Editing a minibinder against a Bacteroidales head-tail connector protein

The starting design is a 77-residue, three-helix minibinder that lays its first two helices against a head-tail connector protein from Bacteroidales, or possibly one domain of it. All structures and outcomes here, including every statement about binding, come from computation rather than experiment.

Target: MAAYTNLGQFQKHLEIDYLETGDEAYLQLLLDASESRIEKEINQPFTEFVDADGKLDPSLVAAILIFGGTLYANREAVAYADVKPVPFTLKFLIQPYIKYT

Starting design: SNYIIIAIIELFNYIKKNASIDMIELLIAALKKQYKMYKKKAEEDDDDDDELERIIDAIKEIIAEAKKLEKRLKKNQ

Structure prediction before any mutation:
């Protein structure tokens, strides 16, 4: 479901050593929702920022993981990703990638 | 205009408190790419923009501090 980030990176970011199956599904949904939200914020597809190896730009990956982590820290519902304000810190990471129309 | 510098500082404080070694390496890569982008923007802009220079300097400082932190954390291994 997440196209450019993976659960292993997210798990390491959250410093979780072991996941129960139910928690794993929740984290995957958060990661998917975070990926979707960051792509919406930049107003253009992530495919514009993928290198020859298929890896997404590290600034966008970092933004996805950090935003997902903020949802996880409060055990928020996945749907909150659509309405939660993007923290000011993350605007630095995504600002050069935003398409203004 | 100072919002970007403040955001960089807040990101580094986040790194110091919460980030794993893998996350620090990802953020260093991100900061290096941002550094190149801001340097290119400064070269393309005809005016002598003090704000861009402050942002560039802040990024360089945070990269240096993040590398020091990464080295200390790896030494703990």
């Amino acid at each position: 479901m997440a196209a450019y980030t993976n659960l292993g990176q997210f798990q390491k970011h959250l410093e979780i050593d072991y996941l129960e199956t139910g928690d794993e599904a929740y984290l995957q949904l958060l990661l998917d929702a975070s990926e979707s939200r960051i792509e919406k914020e930049i107003n253009q597809p992530f495919t514009e920022f993928v290198d020859a190896d298929g890896k997404l730009d590290p600034s966008l990956v970092a933004a996805i993981l950090i935003f997902g982590g903020t949802l996880y820290a409060n055990r928020e519902a996945v749907a909150y990703a659509d309405v939660k304000p993007v923290p000011f810190t993350l605007k630095f990471l995504i600002q050069p990638y935003i398409k203004y129309t | 205009s100072n919002y970007i510098i403040i955001a960089i500082i807040e990101l580094f404080n986040y790194i110091k408190k919460n980030a794993s070694i893998d996350m620090i390496e990802l953020l260093i890569a991100a900061l290096k790419k941002q550094y190149k982008m801001y340097k290119k923007k400064a070269e393309e802009d005809d005016d002598d923009d003090d704000e861009l220079e402050r942002i560039i300097d802040a990024i360089k400082e945070i990269i240096a501090e993040a590398k020091k932190l990464e080295k200390r954390l790896k030494k703990n291994q």

Binder helix 1 runs along a hydrophobic patch around the target's Phe88 and Phe92. Helix 2 stretches from the target's Lys12 and His13, past Pro58, to Pro96 and Tyr97, with binder Gln34 hydrogen bonding to Ser59 and the backbone of Phe92 and Leu93. Helix 3 contributes only Ile59, against target Phe92. Each candidate carries edits to the binder and is compared with the reference, the best design so far.

The first candidate is Y3P+K33M. Tyr3 packs on the target's Phe88, and Lys33 forms a salt bridge with its Asp57. Predicted affinity is about the same, so the reference stays. Pro3 still meets Phe88, while Met33 only grazes its neighbours. Proline is often tolerated in a helix's first turn, and the salt bridge seems dispensable, unless the edits offset each other.

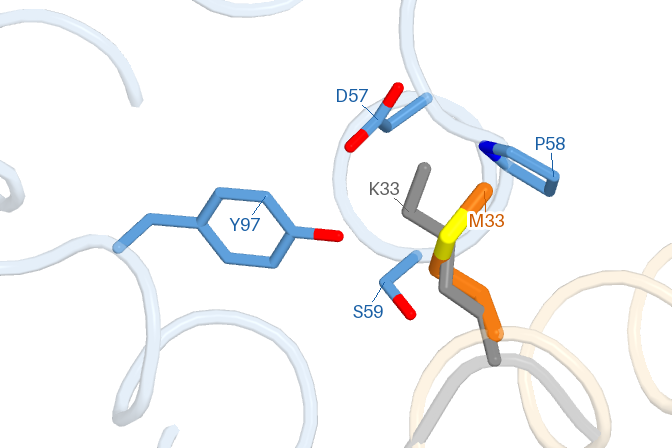
K33M beside target Asp57, Pro58, Ser59 and Tyr97, with the old side chain gray, the new one orange and the target's residues blue. Throughout, dashed lines are the polar contacts of just the one model drawn; the text counts only contacts that most of the models share.

Next comes E10Q+A19L+D22Q. Glu10 brushes the target's Phe88 and Thr89, Ala19 sits in a loop without steady contact, and Asp22 pairs with target Lys12. Predicted affinity is lower, and the complex cannot be placed reliably. Neutralizing Asp22 removes the charge needed for its salt bridge, a plausible cost, though any of the edits could be responsible.

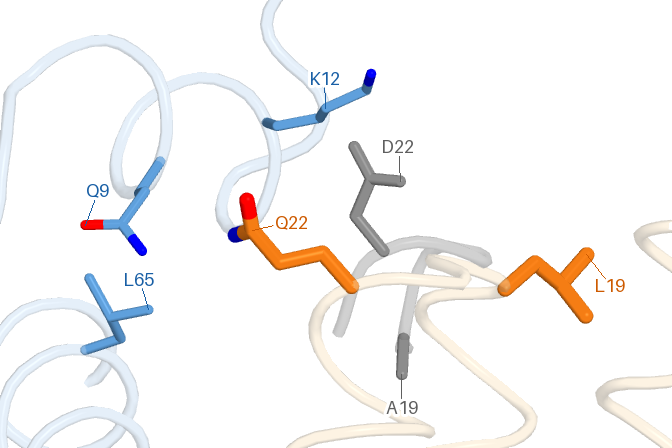
D22Q and A19L with target Gln9, Lys12 and Leu65.

Y3R+I4A+A19L changes the same loop alanine along with Tyr3 and Ile4, which rest on the target's Phe88 and Phe92 respectively. This candidate has lower predicted affinity and no trustworthy pose. A charged arginine and a small alanine probably cover the aromatic patch poorly, but the loop edit may also contribute.

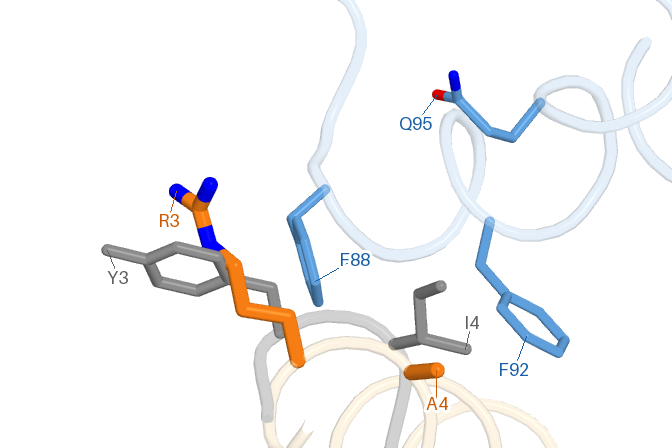
I4A and Y3R with target Phe88, Phe92 and Gln95.

In I4L+D22E+M23E, the outgoing residues are Ile4 on target Phe92, Asp22 at Lys12, and Met23, which lies against His13, Leu65 and Ile66. Predicted affinity drops, and the binding mode is uncertain. Of these edits, M23E is the natural suspect, since it would put a carboxylate against largely hydrophobic surface.

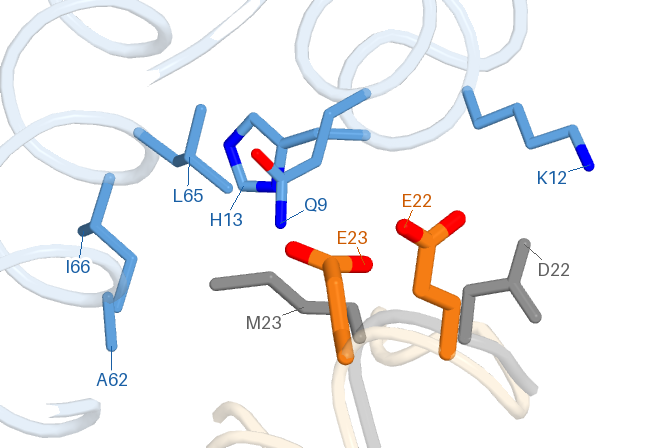
M23E and D22E with target Gln9, Lys12, His13, Ala62, Leu65 and Ile66.

R54Q alters a helix 3 arginine that has no steady contact with the target. Predicted affinity is essentially unchanged, and the reference stands. The pose is nevertheless unreliable, which the contacts do not explain. The starting arrangement may be only marginally settled, a reason for caution in interpreting the other lost poses.

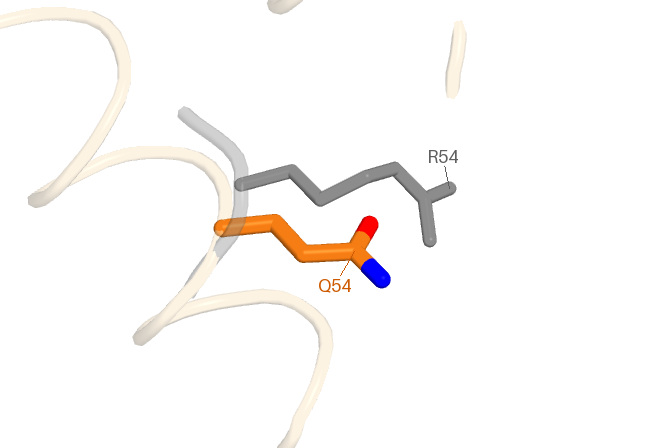
R54Q, with no target residue close enough to be drawn.

E10Q+L31P replaces Glu10, at the edge of the target's Phe88 and Thr89, and Leu31, which packs on Phe92. The result is lower predicted affinity, with no dependable pose. Proline in the middle of helix 2 would break a backbone hydrogen bond near Gln34, making it the likelier cause, though neither edit is tested alone.

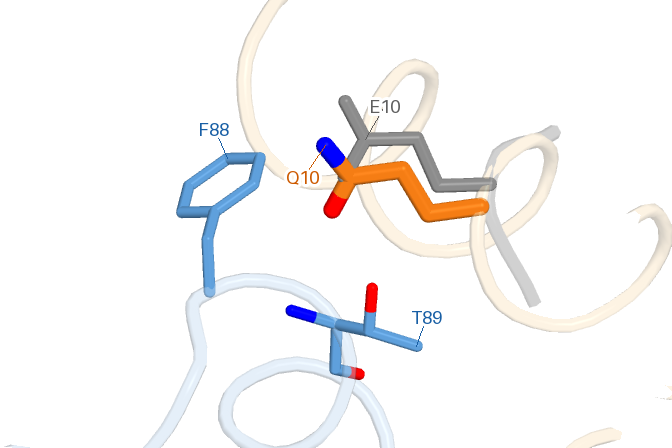
E10Q with target Phe88 and Thr89, the variant laid onto the earlier design's pose.

Y3W+K33S returns to Tyr3 on the target's Phe88 and Lys33 at its Asp57. Predicted affinity is much higher, and this candidate becomes the reference. Trp3 reaches across target Phe88, Lys91, Phe92 and Gln95, while Ser33 hydrogen bonds to Asp57. Nearby contacts shift too, with binder Leu11 moving from target Thr89 to Ile66. The broader ring could bury more surface, and the short serine could make a polar contact without immobilizing a long side chain. Their contributions cannot be separated.

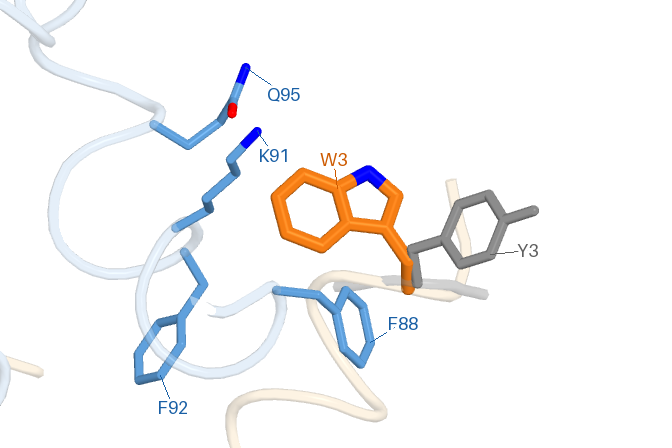
Y3W with target Phe88, Lys91, Phe92 and Gln95.

S33K+Y35L exchanges the serine bonded to target Asp57 and a tyrosine with no steady target contact. Predicted affinity is lower, so the reference keeps both. Lys33 restores the salt bridge and Leu35 stays off the interface, while binder Met37 loses target Tyr97 and binder Tyr38 loses Pro96. Serine may let this end of helix 2 sit closer, although Y35L could instead disturb the binder's own packing.

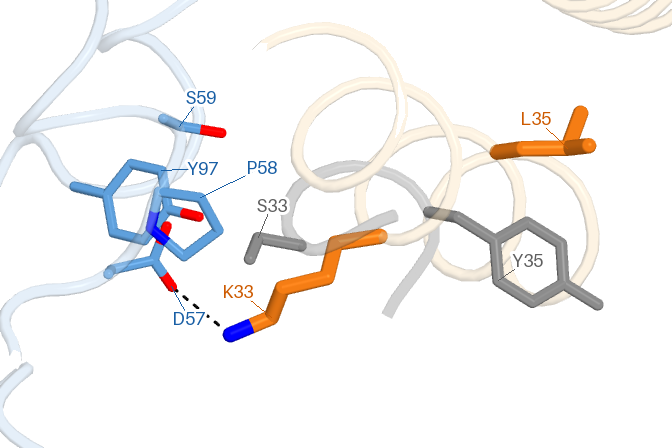
S33K and Y35L with target Asp57, Pro58, Ser59 and Tyr97.

N18K acts at the end of helix 1, where Asn18 makes only glancing contact with target Glu15. Here predicted affinity is higher, giving a new reference that carries Trp3, Lys18 and Ser33. Lys18 hydrogen bonds to the backbone of target His13, and helix 1 adjusts so that Ile4 meets target Phe92 and Glu10 meets Phe88. As the only edit, it earns the credit. The likely reason is that lysine reaches a carbonyl beyond asparagine's range, and no salt bridge to Glu15 appears.

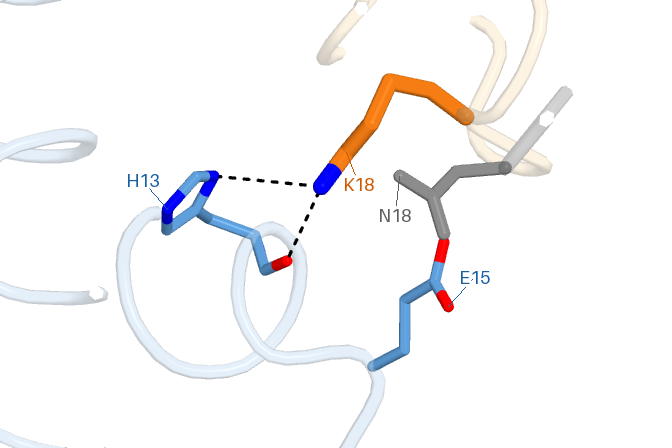
N18K with target His13 and Glu15, the old binder laid onto the new pose.

W3H+A30I+M37W touches three parts of the interface: Trp3 on the target's aromatic patch, Ala30 against its Pro58 and Ser59, and Met37 on its Pro96 and Tyr97. Predicted affinity falls sharply, and no convincing pose emerges. Histidine offers less hydrophobic surface, while the bulkier residues at 30 and 37 may hold helix 2 away from the target.

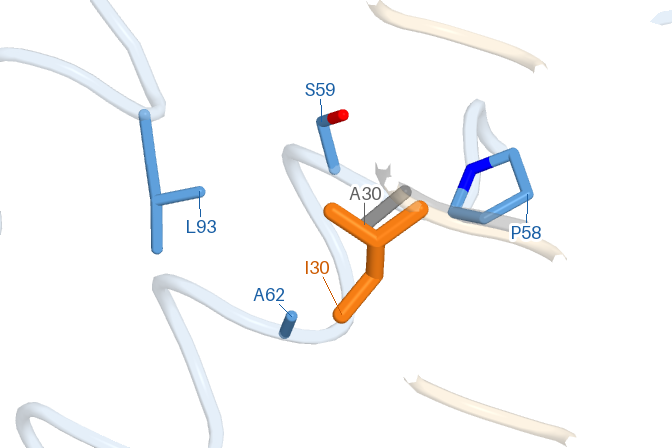
A30I with target Pro58, Ser59, Ala62 and Leu93.

With I4L+E10F+A29G, the residues replaced are Ile4 on target Phe92, Glu10, which packs on Phe88 and hydrogen bonds to Thr89, and Ala29 on Pro58. Predicted affinity comes out lower. Leu4 meets target Gln95 instead, Phe10 packs on Phe88 and Thr89 without the hydrogen bond, and Gly29 hardly reaches Pro58. The added ring apparently fails to repay these changes, and glycine may also loosen the helix.

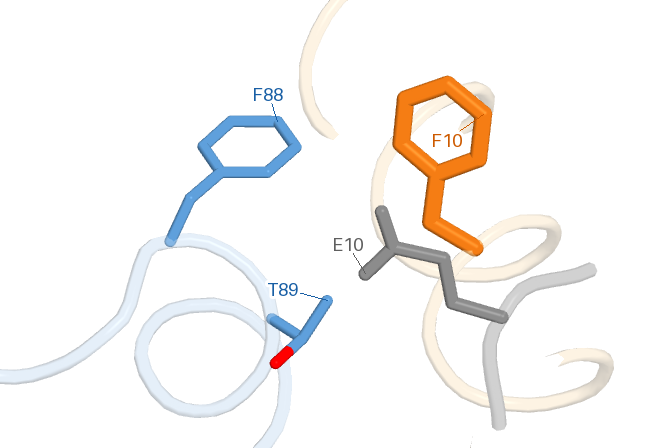
E10F with target Phe88 and Thr89.

I6P replaces an isoleucine that packs on target Phe88. There is no clear change in predicted affinity, and the edit is not kept. Pro6 has no steady contact, and binder Trp3 also leaves Phe88, while binder Leu26 gains target Ala62. These contacts at the start of helix 1 seem to matter less than their presence would suggest.

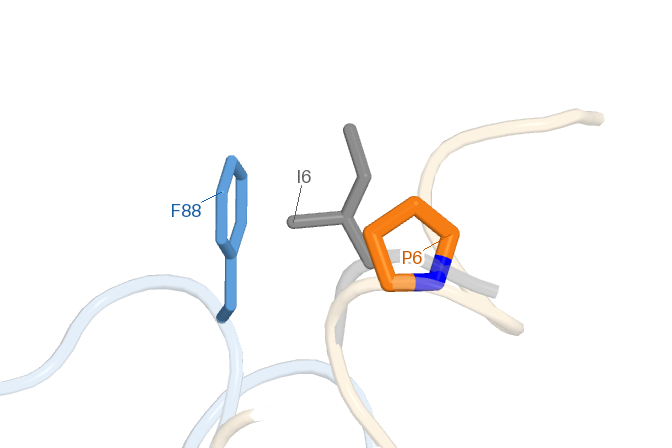
I6P with target Phe88.

A19Q changes the loop alanine, which in this reference just brushes target Glu15. The candidate's predicted affinity is lower. Gln19 makes no steady contact and binder Leu26 gains target Ala62, so the contacts do not explain the loss. Since both A19L candidates also fared worse, the turn may prefer a small residue.

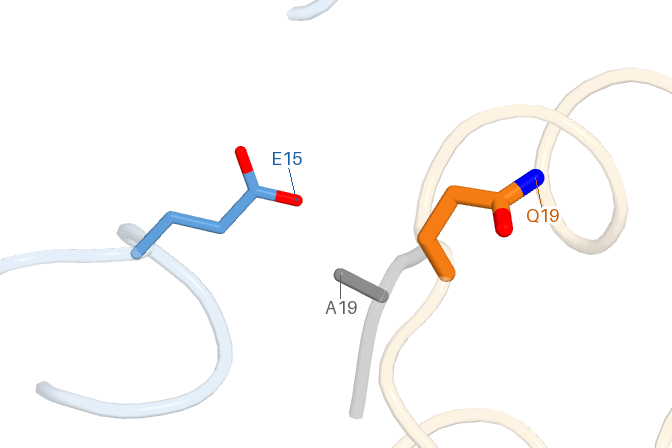
A19Q with target Glu15.

D22E+L26W enlarges Asp22, paired with target Lys12, and Leu26, seated on Pro58 and Val61. Predicted affinity is much lower. Glu22 keeps the salt bridge, but Trp26 lies against target His13 and Leu65 instead. On helix 1, Ile6 and Glu10 lose target Phe88, and Leu11 loses Thr89. Tryptophan probably does not fit the leucine's seat and shifts the binder, though D22E, present in an earlier loss too, cannot be cleared.

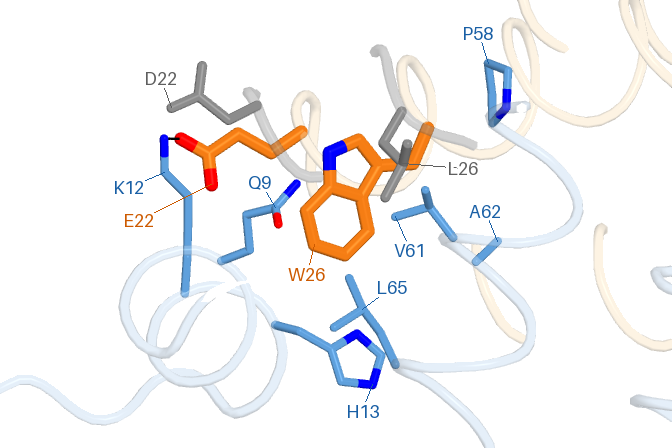
L26W and D22E with target Gln9, Lys12, His13, Pro58, Val61, Ala62 and Leu65.

W3Y+A7S+I8L reworks helix 1, where Trp3 spans the target's Phe88, Lys91, Phe92 and Gln95, Ala7 sits on both phenylalanines, and Ile8 touches Phe92. Predicted affinity is higher, and all three edits enter the reference. Tyr3 touches only Phe88, and Leu8 keeps Phe92. Ser7 retains alanine's packing and comes within hydrogen-bonding reach of the target backbone at Phe88, Thr89, Lys91 and Phe92, while binder Leu11 trades Phe92 for Leu93. A small hydroxyl satisfying backbone groups is an attractive explanation, but it is not isolated. Tryptophan at position 3 is evidently not required in this setting.

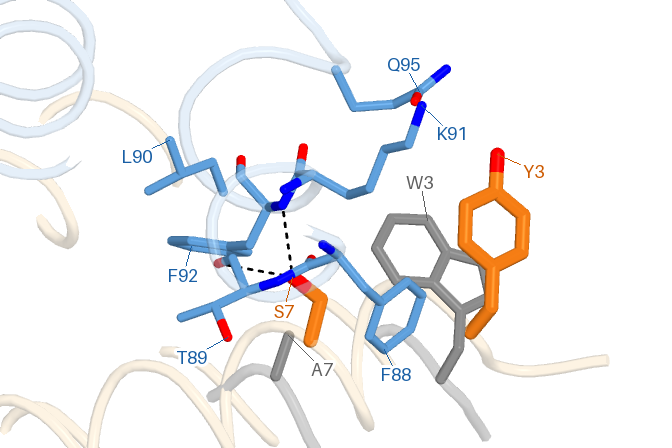
A7S and W3Y with target Phe88, Thr89, Leu90, Lys91, Phe92 and Gln95.

E10M+L26K+M37A replaces Glu10 on target Phe88, Leu26 on Pro58, Val61 and Ala62, and Met37 on Pro96 and Tyr97. A large fall in predicted affinity follows, with no reliable pose. Lysine would bring charge into a hydrophobic seat, and alanine would give up much of methionine's reach, so helix 2 plausibly loses its hold at both places.

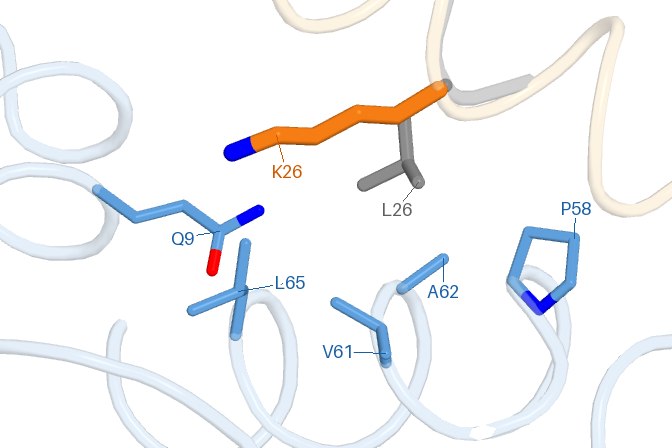
L26K with target Gln9, Pro58, Val61, Ala62 and Leu65, the variant laid onto the earlier design's pose.

The best design overall is the W3Y+A7S+I8L candidate. It differs from the start by A7S+I8L+N18K+K33S, with position 3 back at tyrosine. Its predicted affinity is much higher than the starting design's, and its interface is modelled with confidence.

Final design: SNYIIISLIELFNYIKKKASIDMIELLIAALKSQYKMYKKKAEEDDDDDDELERIIDAIKEIIAEAKKLEKRLKKNQ

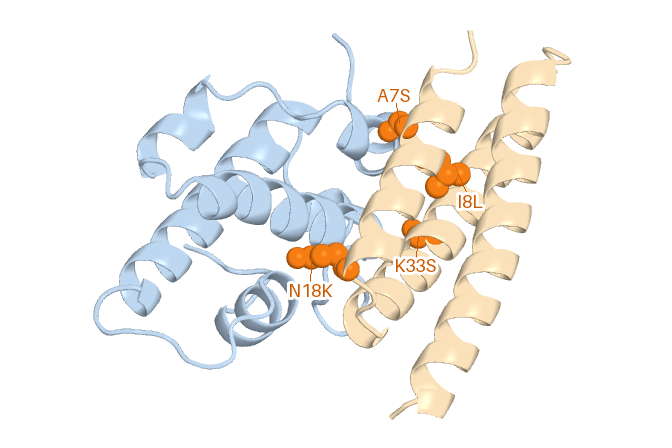
The whole final complex, with the target pale blue, the binder pale orange and side chains that differ from the start as orange spheres.

For this target, the predictions favor hydrophobic cover over its Phe88 to Leu93 stretch, supplied by the binder's Tyr3, Leu8, Leu11 and Leu31, around a small serine at 7 that can reach backbone. Along helix 2 they favor moderately sized nonpolar side chains: Met23 against target His13 and Ile66, Leu26 on Pro58, Val61 and Ala62, and Met37 on Pro96 and Tyr97, with alanines at 29 and 30 where the surfaces come close. The favored polar contacts are binder Lys18 to the His13 backbone, Asp22 to Lys12, Ser33 to Asp57, and Gln34, never varied, to Ser59 and the Phe92 and Leu93 backbone.

The predictions argue against charge at binder positions 23 and 26, extra bulk at 19, 26, 30 and 37, trimming Met37 or Ala29, and proline in the middle of helix 2. Most of these cautions come from combined edits; only the gain from Lys18 and the cost of Gln19 are tied to a single change.